Mutating a minibinder against an Armatimonadota nucleotidyltransferase

Target nucleotidyltransferase: MHPDWIELLQLLRSHEVKFLVVGSTALAVHARPRYTEDIDLWLEKTEENVHRLCEALNEFGLSIEEAKLRPFWQEERQMVTLGSKPQRIDLLNFMAEDSFEDAWGRGVFAEFSGVEVKVIGMEDFIRAKRAAGRPKDLADLELMREVLGDLPG

Starting 65-residue binder: KYKLPEHIGTLEFGTNSEEKAKELLKELLEDEGYYDEEEYDKYIKKDEDSEYGPMFFVVIRAKPQ

The predicted pose of the binder on its target:
Amino acid sequence: MHPDWIELLQLLRSHEVKFLVVGSTALAVHARPRYTEDIDLWLEKTEENVHRLCEALNEFGLSIEEAKLRPFWQEERQMVTLGSKPQRIDLLNFMAEDSFEDAWGRGVFAEFSGVEVKVIGMEDFIRAKRAAGRPKDLADLELMREVLGDLPG
Amino acid sequence: KYKLPEHIGTLEFGTNSEEKAKELLKELLEDEGYYDEEEYDKYIKKDEDSEYGPMFFVVIRAKPQ
Repeated sequence: MHPDWIELLQLLRSHEVKFLVVGSTALAVHARPRYTEDIDLWLEKTEENVHRLCEALNEFGLSIEEAKLRPFWQEERQMVTLGSKPQRIDLLNFMAEDSFEDAWGRGVFAEFSGVEVKVIGMEDFIRAKRAAGRPKDLADLELMREVLGDLPG
Repeated sequence: KYKLPEHIGTLEFGTNSEEKAKELLKELLEDEGYYDEEEYDKYIKKDEDSEYGPMFFVVIRAKPQ
């Protein structure tokens, strides 16, 4: 796990930002790790949560005005990326067509380098990968099936 | 490989709507005093194979502290 990703996770936790780890990093919790060039975080789409996100990002070193993040809580299907590959950070206000509140309730806690975070639940992860449908997303599902013996649904 | 500032300080907004991406870019150029209106289409990147559907990215910079 890249040190900048761990630092961001710590700051998001300390500022009480609501988020779920998704994507390839979440695969490590449900199956086993594979190489990835980014970390993907799904955040609750509310003004209060984006306010806390902005404070965390400024402590992280970005010096960004909250007004520039308004689309993140006011618009559908928005993504914010920080940095560039192979250390890119993706912040999303959506995942498939799912409700964040419901997915939050199904999330599981995991620890990455001493930082406890909530990770997208297994069924929600599977739904997101099936919706994405790219060859590497389907490969992630196959890896998961190899570890678990079968997939829900 | 790319060699821009690789870690932090680059920020992009992504959306499934090209029109929304252009609106965001226009607001950012007006807000930041960053001027390159004749090249603003070069700051809109398209990723048709994104995990999240076709995406349009607006490249902006965050001020360092």

The site centered on an exposed target strand. In the starting model, binder Thr10, Glu12 and Gly14 made backbone hydrogen bonds to target Gly83, Thr81 and Met79, joining the proteins edge to edge. On one side, binder Ile8, Leu11 and Phe13 covered a hydrophobic patch that included target Phe60, Ile64 and Val80. On the other, a binder loop placed Tyr52 against target Met79, Leu92, Phe94 and Met95, and Glu51 beside target Lys129 and Arg134.

All structures and binding changes here came from computer predictions, not from measurements. Each mutant was built on, and compared with, the best design so far, called the template.

1. L24F/L28V was predicted to be tolerated, with no real change in binding. Both positions lay on the binder's first helix. Phe24 rested on target Pro71, which leucine had only grazed, while Val28 stayed as marginal to target Lys68 as Leu28 had been. This edge apparently had room for different hydrophobic shapes. The starting design remained the template.

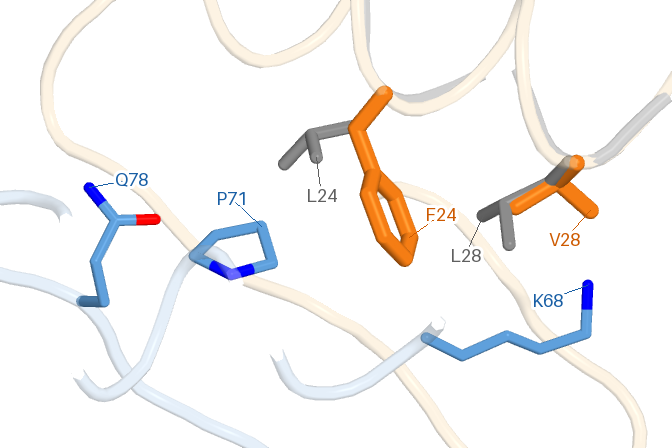
L24F/L28V is shown near target Lys68, Pro71 and Gln78, with old side chains gray, new ones orange and target residues blue. Each close-up shows one of several predicted models, with close polar atoms joined by dashes; the text counts only contacts that most of the models share.

2. For E6S/K42R, the prediction was strongly advantageous. Binder loop residue Glu6 had brushed target Gly83 and Ser84, but Ser6 made no lasting contact, and neither did lysine or arginine at position 42 on the second strand. The binder shifted, bringing its Tyr2 onto target Ser63 and Glu65, while its Leu11 left target Val80 and Leu82. The benefit may have been indirect, as the mutated residues' contacts did not explain it. This mutant became the template.

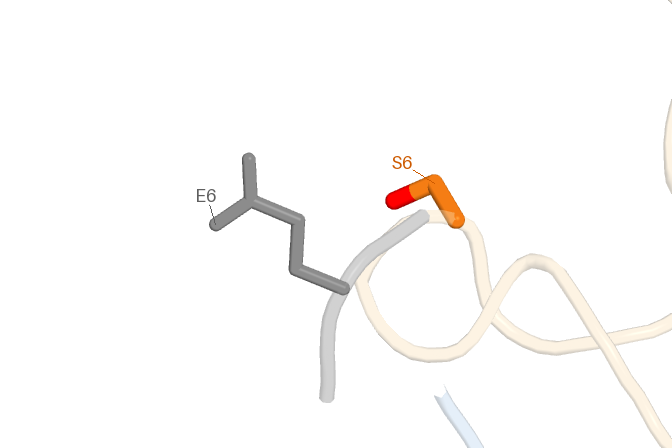
E6S is shown with the old binder laid onto the new pose and no target residue close enough to draw.

3. K3L/E12D was predicted to be severely damaging. On the pairing strand, Asp12 kept the backbone bond to target Thr81 but lost glutamate's additional hydrogen bond, plausibly because it was a carbon shorter. In the N-terminal loop, Leu3 traded lysine's faint contact with target Gly61 and Ser63 for an equally faint one with target Asp4. The binder also moved, detaching its Tyr2, and the template was kept.

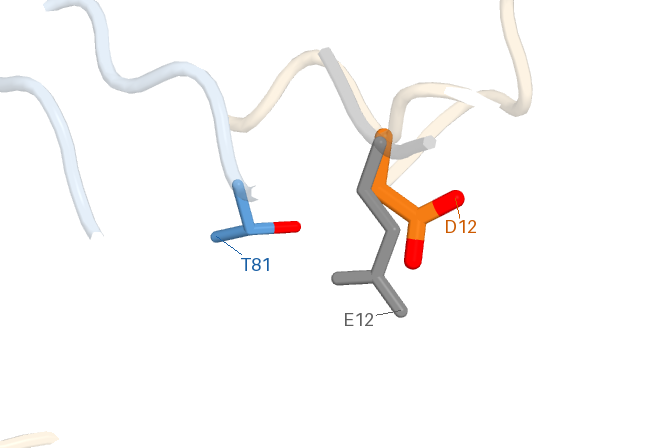
E12D is shown beside target Thr81.

4. Y2S/T10I came out as advantageous in the prediction. Ile10 preserved the backbone bond to target Gly83 and added packing against it. Like threonine, isoleucine is branched near the backbone and suits a strand, but it offers more nonpolar surface. Ser2 gave up tyrosine's hold on target Ser63 and Glu65, while binder Tyr34 and Tyr35 gained contact with target Ile64 and Ser63, respectively. Either mutation could have helped, and both were carried into the new template.

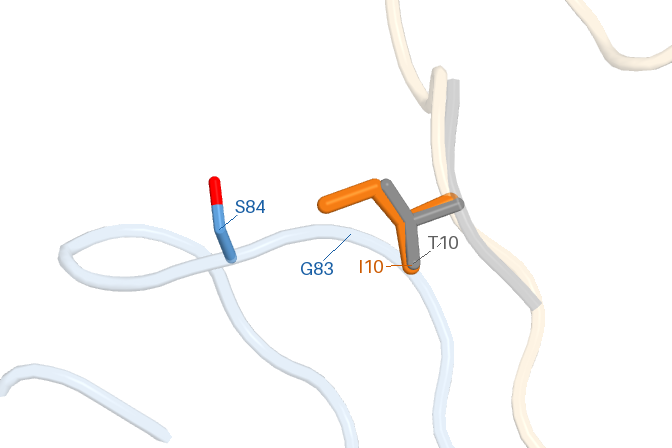
T10I is shown beside target Gly83 and Ser84.

5. Heavy damage was predicted for I10K/E12D. The backbone pairing survived at both positions, but Lys10 no longer packed against target Gly83, and Asp12 again lacked the extra bond to target Thr81. Backbone bonds tell only part of the story, it seemed, since the side chains along the strand made contacts of their own. Neither mutation was retained.

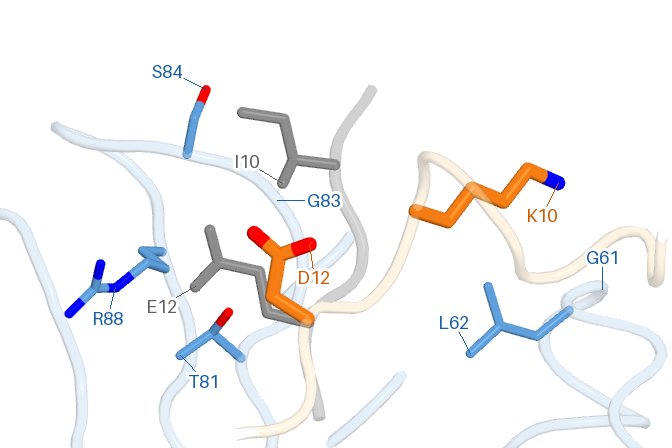
I10K/E12D is shown with target Thr81, Gly83, Ser84 and Arg88 among its neighbors.

6. L24Y/S50Y was also predicted to be very damaging. Tyr24 exchanged leucine's packing on target Lys68 for a hydrogen bond to its backbone and contact with target Pro71. In the loop before binder Glu51, Ser50 had scarcely reached target Arg134, whereas Tyr50 lay on target Met79 and bonded to target Asp90. However, the binder shifted and its Pro5, Ile10 and Phe13 lost contacts, so accommodating the rings may have cost more than they added.

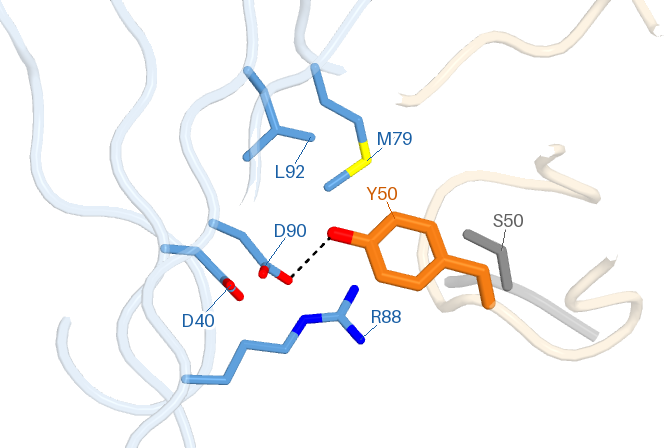
S50Y is shown near target Met79, Arg88, Asp90 and Leu92.

7. With S2A/L11Q, the model predicted a strongly damaging effect. Ala2, like serine, hardly met target Ser63. On the pairing strand, Gln11 lay against target Leu82 instead of Ile64, and binder Tyr34 and Tyr35 lost contacts with target Ile64 and Ser63. A polar amide in a hydrophobic patch was the likelier culprit, though it was not tested alone.

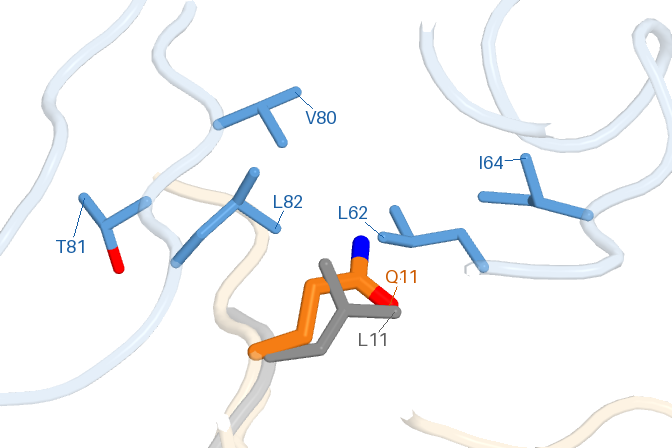
L11Q is shown among target Leu62, Ile64, Val80 and Leu82.

8. I10T/Y35R was predicted to be damaging. Restoring Thr10 kept the backbone bond to target Gly83 but removed the packing. Binder loop residue Tyr35 had rested on target Ser63 and bonded to its backbone, whereas the flexible Arg35 found no stable partner. A new salt bridge from binder Glu12 to target Arg88 evidently did not compensate.

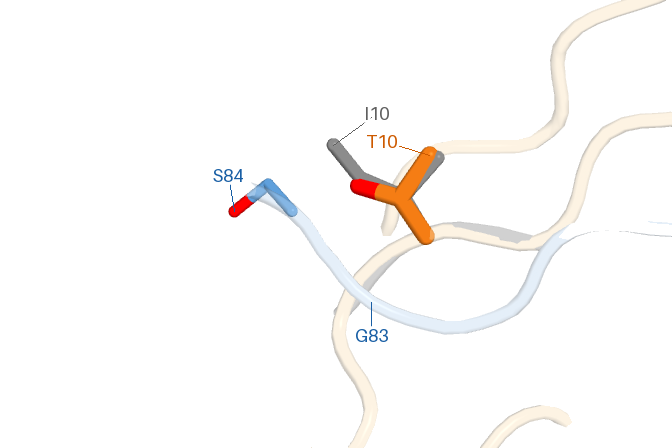
I10T is shown next to target Gly83 and Ser84.

9. Y34I/E51W was severely damaging in the prediction, and the model could not place the binder reliably. In the template, Tyr34 had bonded to the backbone of target Ser63 and Glu65 and packed on target Ile64, Glu65 and Lys68. Glu51 had formed salt bridges with target Lys129 and Arg134. Isoleucine has no hydroxyl and tryptophan no charge, so the mutations probably weakened both flanks at once.

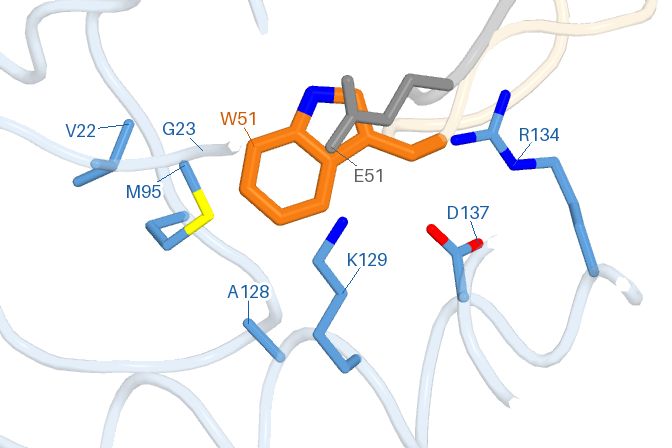
E51W is shown in an uncertain pose near target Met95, Lys129, Arg134 and Asp137.

10. The predicted effect of T15D/L24Q was damaging. Asp15, on the pairing strand, kept a hydrogen bond to target Gln78. Gln24 abandoned leucine's packing on target Lys68 and only skimmed target Pro71 and Gln78. Lysine's hydrocarbon stem can support a nonpolar neighbor, which may have made glutamine a poorer fit, although the new charge at position 15 could also have mattered.

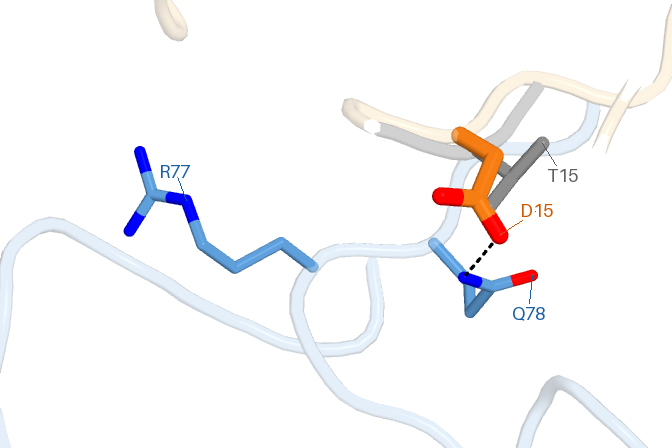
T15D is shown beside target Arg77 and Gln78.

11. L28Y/E51F was predicted to be highly damaging. Tyr28 barely reached target Lys68, on which leucine had packed, and the binder shifted. Phe51 spread across target Ala128, Lys129, Ala132, Arg134 and Asp137 but could form no salt bridges. Broader contact seemed a poor substitute for charge pairing, even though it removed glutamate's closeness to the like-charged target Asp40 and Asp137.

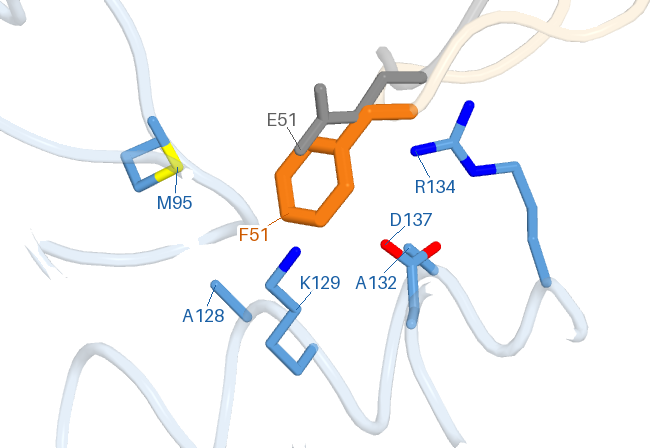
E51F is shown among target Ala128, Lys129, Ala132, Arg134 and Asp137.

12. For L4I/E51Y, the model again predicted severe damage. In the N-terminal loop, Leu4 had grazed target Leu62, while Ile4 settled on target Gly61 and binder Pro5 lost its contact there. Tyr51 covered the same surface as phenylalanine, plus target Met95. With the other mutation so conservative, the missing salt bridges were the more likely cause.

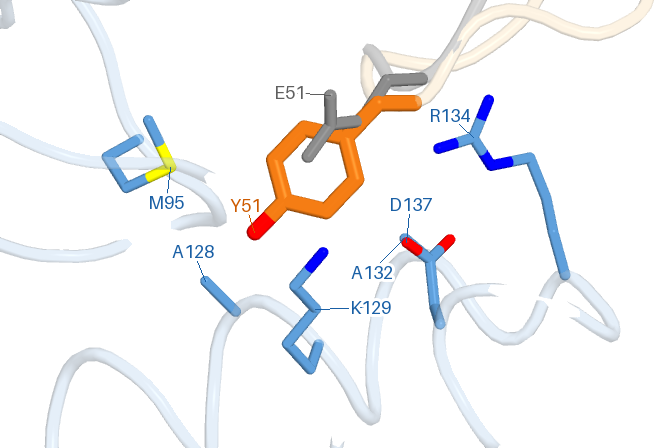
E51Y is shown among target Met95, Lys129, Ala132, Arg134 and Asp137.

13. F13W/E51R was predicted to be damaging. On the pairing strand, Trp13 traded phenylalanine's packing on target Lys68 and Val80 for contact with target Ile64 and a bond to the Lys68 backbone. Arg51 still lay against target Arg134, but it replaced the salt bridges with a positive charge near target Lys129. Binder Tyr35 also let go of target Ser63, so repulsion was only one possible cause.

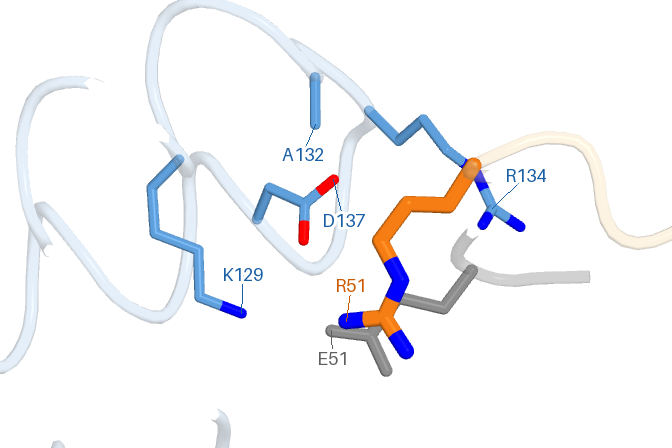
E51R is shown near target Lys129, Ala132, Arg134 and Asp137.

14. I8N/Y34F likewise came out as damaging in the model. Just ahead of the pairing strand, Ile8 had packed on target Phe60 and Leu82, while the polar Asn8 held no contact. Phe34 stayed on target Ile64 and Lys68 but, lacking a hydroxyl, lost the bonds to the backbone of target Ser63 and Glu65. Either loss could have explained the result.

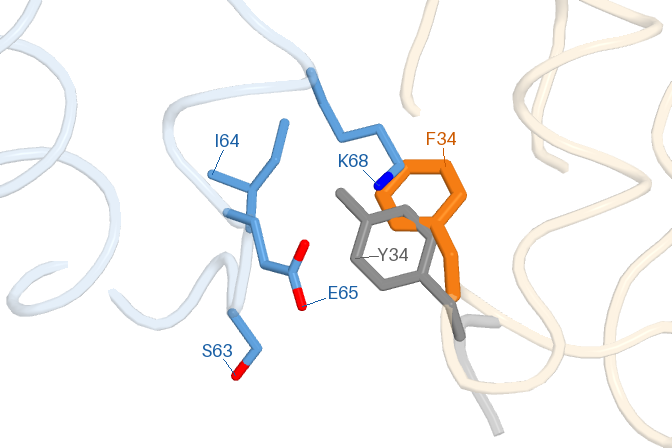
Y34F is shown beside target Ser63, Ile64, Glu65 and Lys68.

15. L11D/E51R was predicted to be very damaging, and no reliable binding arrangement emerged. Asp11 put a charge where leucine had packed on target Ile64, and Arg51 reversed the charge that had paired with target Lys129 and Arg134. Arg51 had done less harm alongside Trp13, suggesting that aspartate was especially unwelcome on the hydrophobic patch.

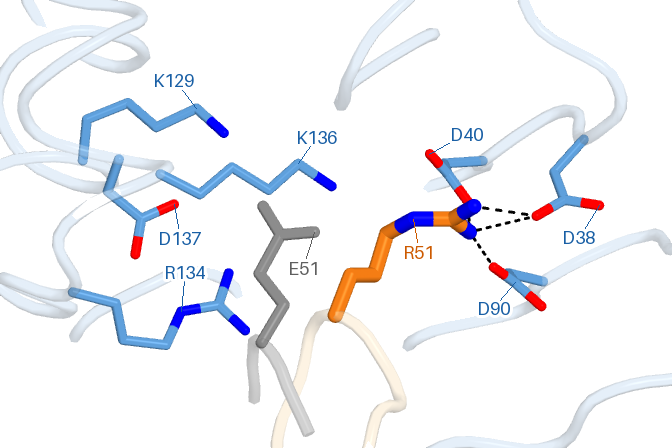
E51R is shown in an uncertain pose near target Asp40, Lys129, Arg134 and Asp137.

16. E12Q/L24M was predicted to be tolerated, leaving binding essentially unchanged. Gln12 kept both the backbone bond and the additional hydrogen bond to target Thr81. Since glutamine matches glutamate's length and aspartate does not, reach appeared to matter more than charge here. Met24 only brushed target Lys68 and Pro71, and binder Leu28 lost its packing on Lys68, at little apparent cost. The template stayed as it was.

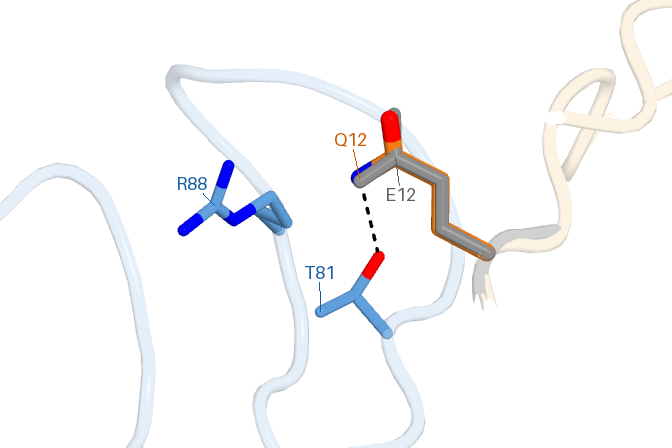
E12Q is shown beside target Thr81 and Arg88.

17. The model predicted F13V/S50Y to be strongly damaging. The smaller Val13 lost phenylalanine's packing on target Lys68 and Val80 and merely grazed target Met79, probably leaving the patch underfilled. Tyr50 again reached target Met79 and Asp90, and the binder again shifted. Both Tyr50 mutants thus gained a hydrogen bond and fared badly, though each carried another suspect mutation.

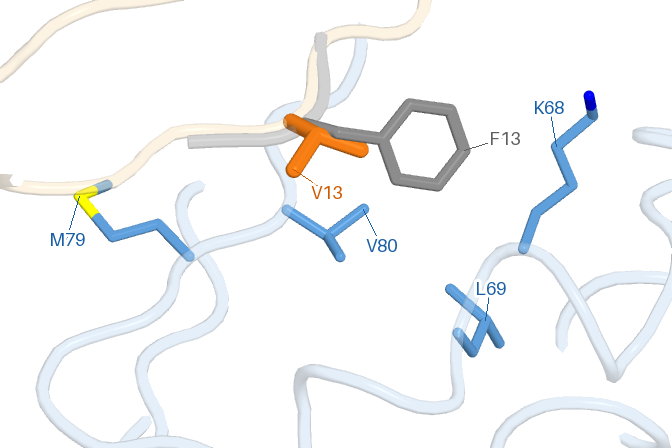
F13V is shown near target Lys68, Leu69, Met79 and Val80.

18. I10N/Y34H was predicted to be damaging. Asn10 kept the pairing and packing with target Gly83 and added another bond to its backbone. His34 touched only target Glu65, losing tyrosine's hydrogen bonds and its packing on target Ile64 and Lys68. That made position 34 the likelier cause, although asparagine is a weaker strand former than isoleucine and binder Glu12 also lost its extra bond to target Thr81.

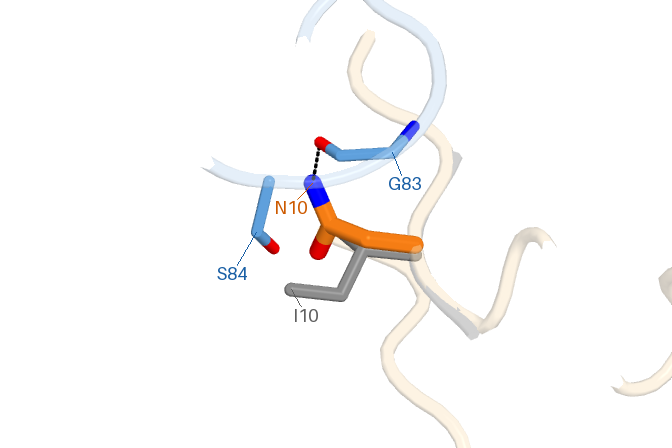
I10N is shown beside target Gly83 and Ser84.

The best design was mutant 4, which carried Y2S/E6S/T10I/K42R. It had a confidently modelled interface and was predicted to bind far better than the starting design.

Final binder: KSKLPSHIGILEFGTNSEEKAKELLKELLEDEGYYDEEEYDRYIKKDEDSEYGPMFFVVIRAKPQ

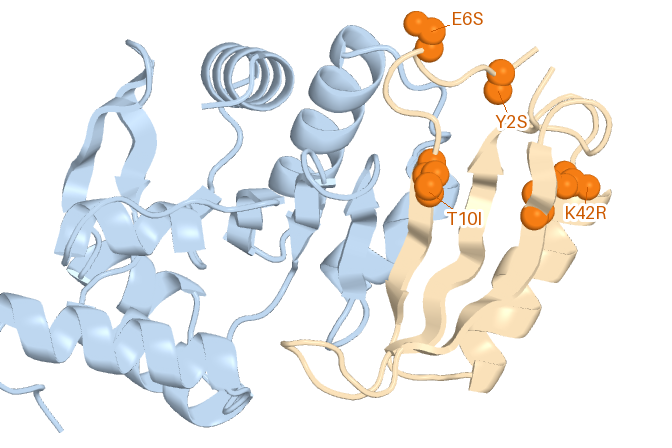
The final complex is shown with the target pale blue, the binder pale orange and the side chains that differ from the start as orange spheres.

Because mutations came in pairs, preferences at single positions remained inferences. The predictions favored a binder strand paired with target Met79, Thr81 and Gly83, with isoleucine at position 10 and a polar side chain long enough to reach Thr81, glutamate or glutamine, at position 12. Around the target's hydrophobic patch they favored nonpolar binder Ile8, Leu11 and Phe13, with leucine, phenylalanine or methionine acceptable at position 24.

On the flanks, they favored binder Tyr34 and Tyr35, whose rings and hydroxyls suited the target loop from Ser63 to Glu65, and an acidic Glu51 facing target Lys129 and Arg134. Binder Tyr52, Met55 and Phe57 covered target Met79 in the final model but were never varied. The predictions argued against polar residues at binder positions 8 and 11, aspartate at 12, a small residue at 13, tyrosine at 50, and aromatic or positive side chains at 51.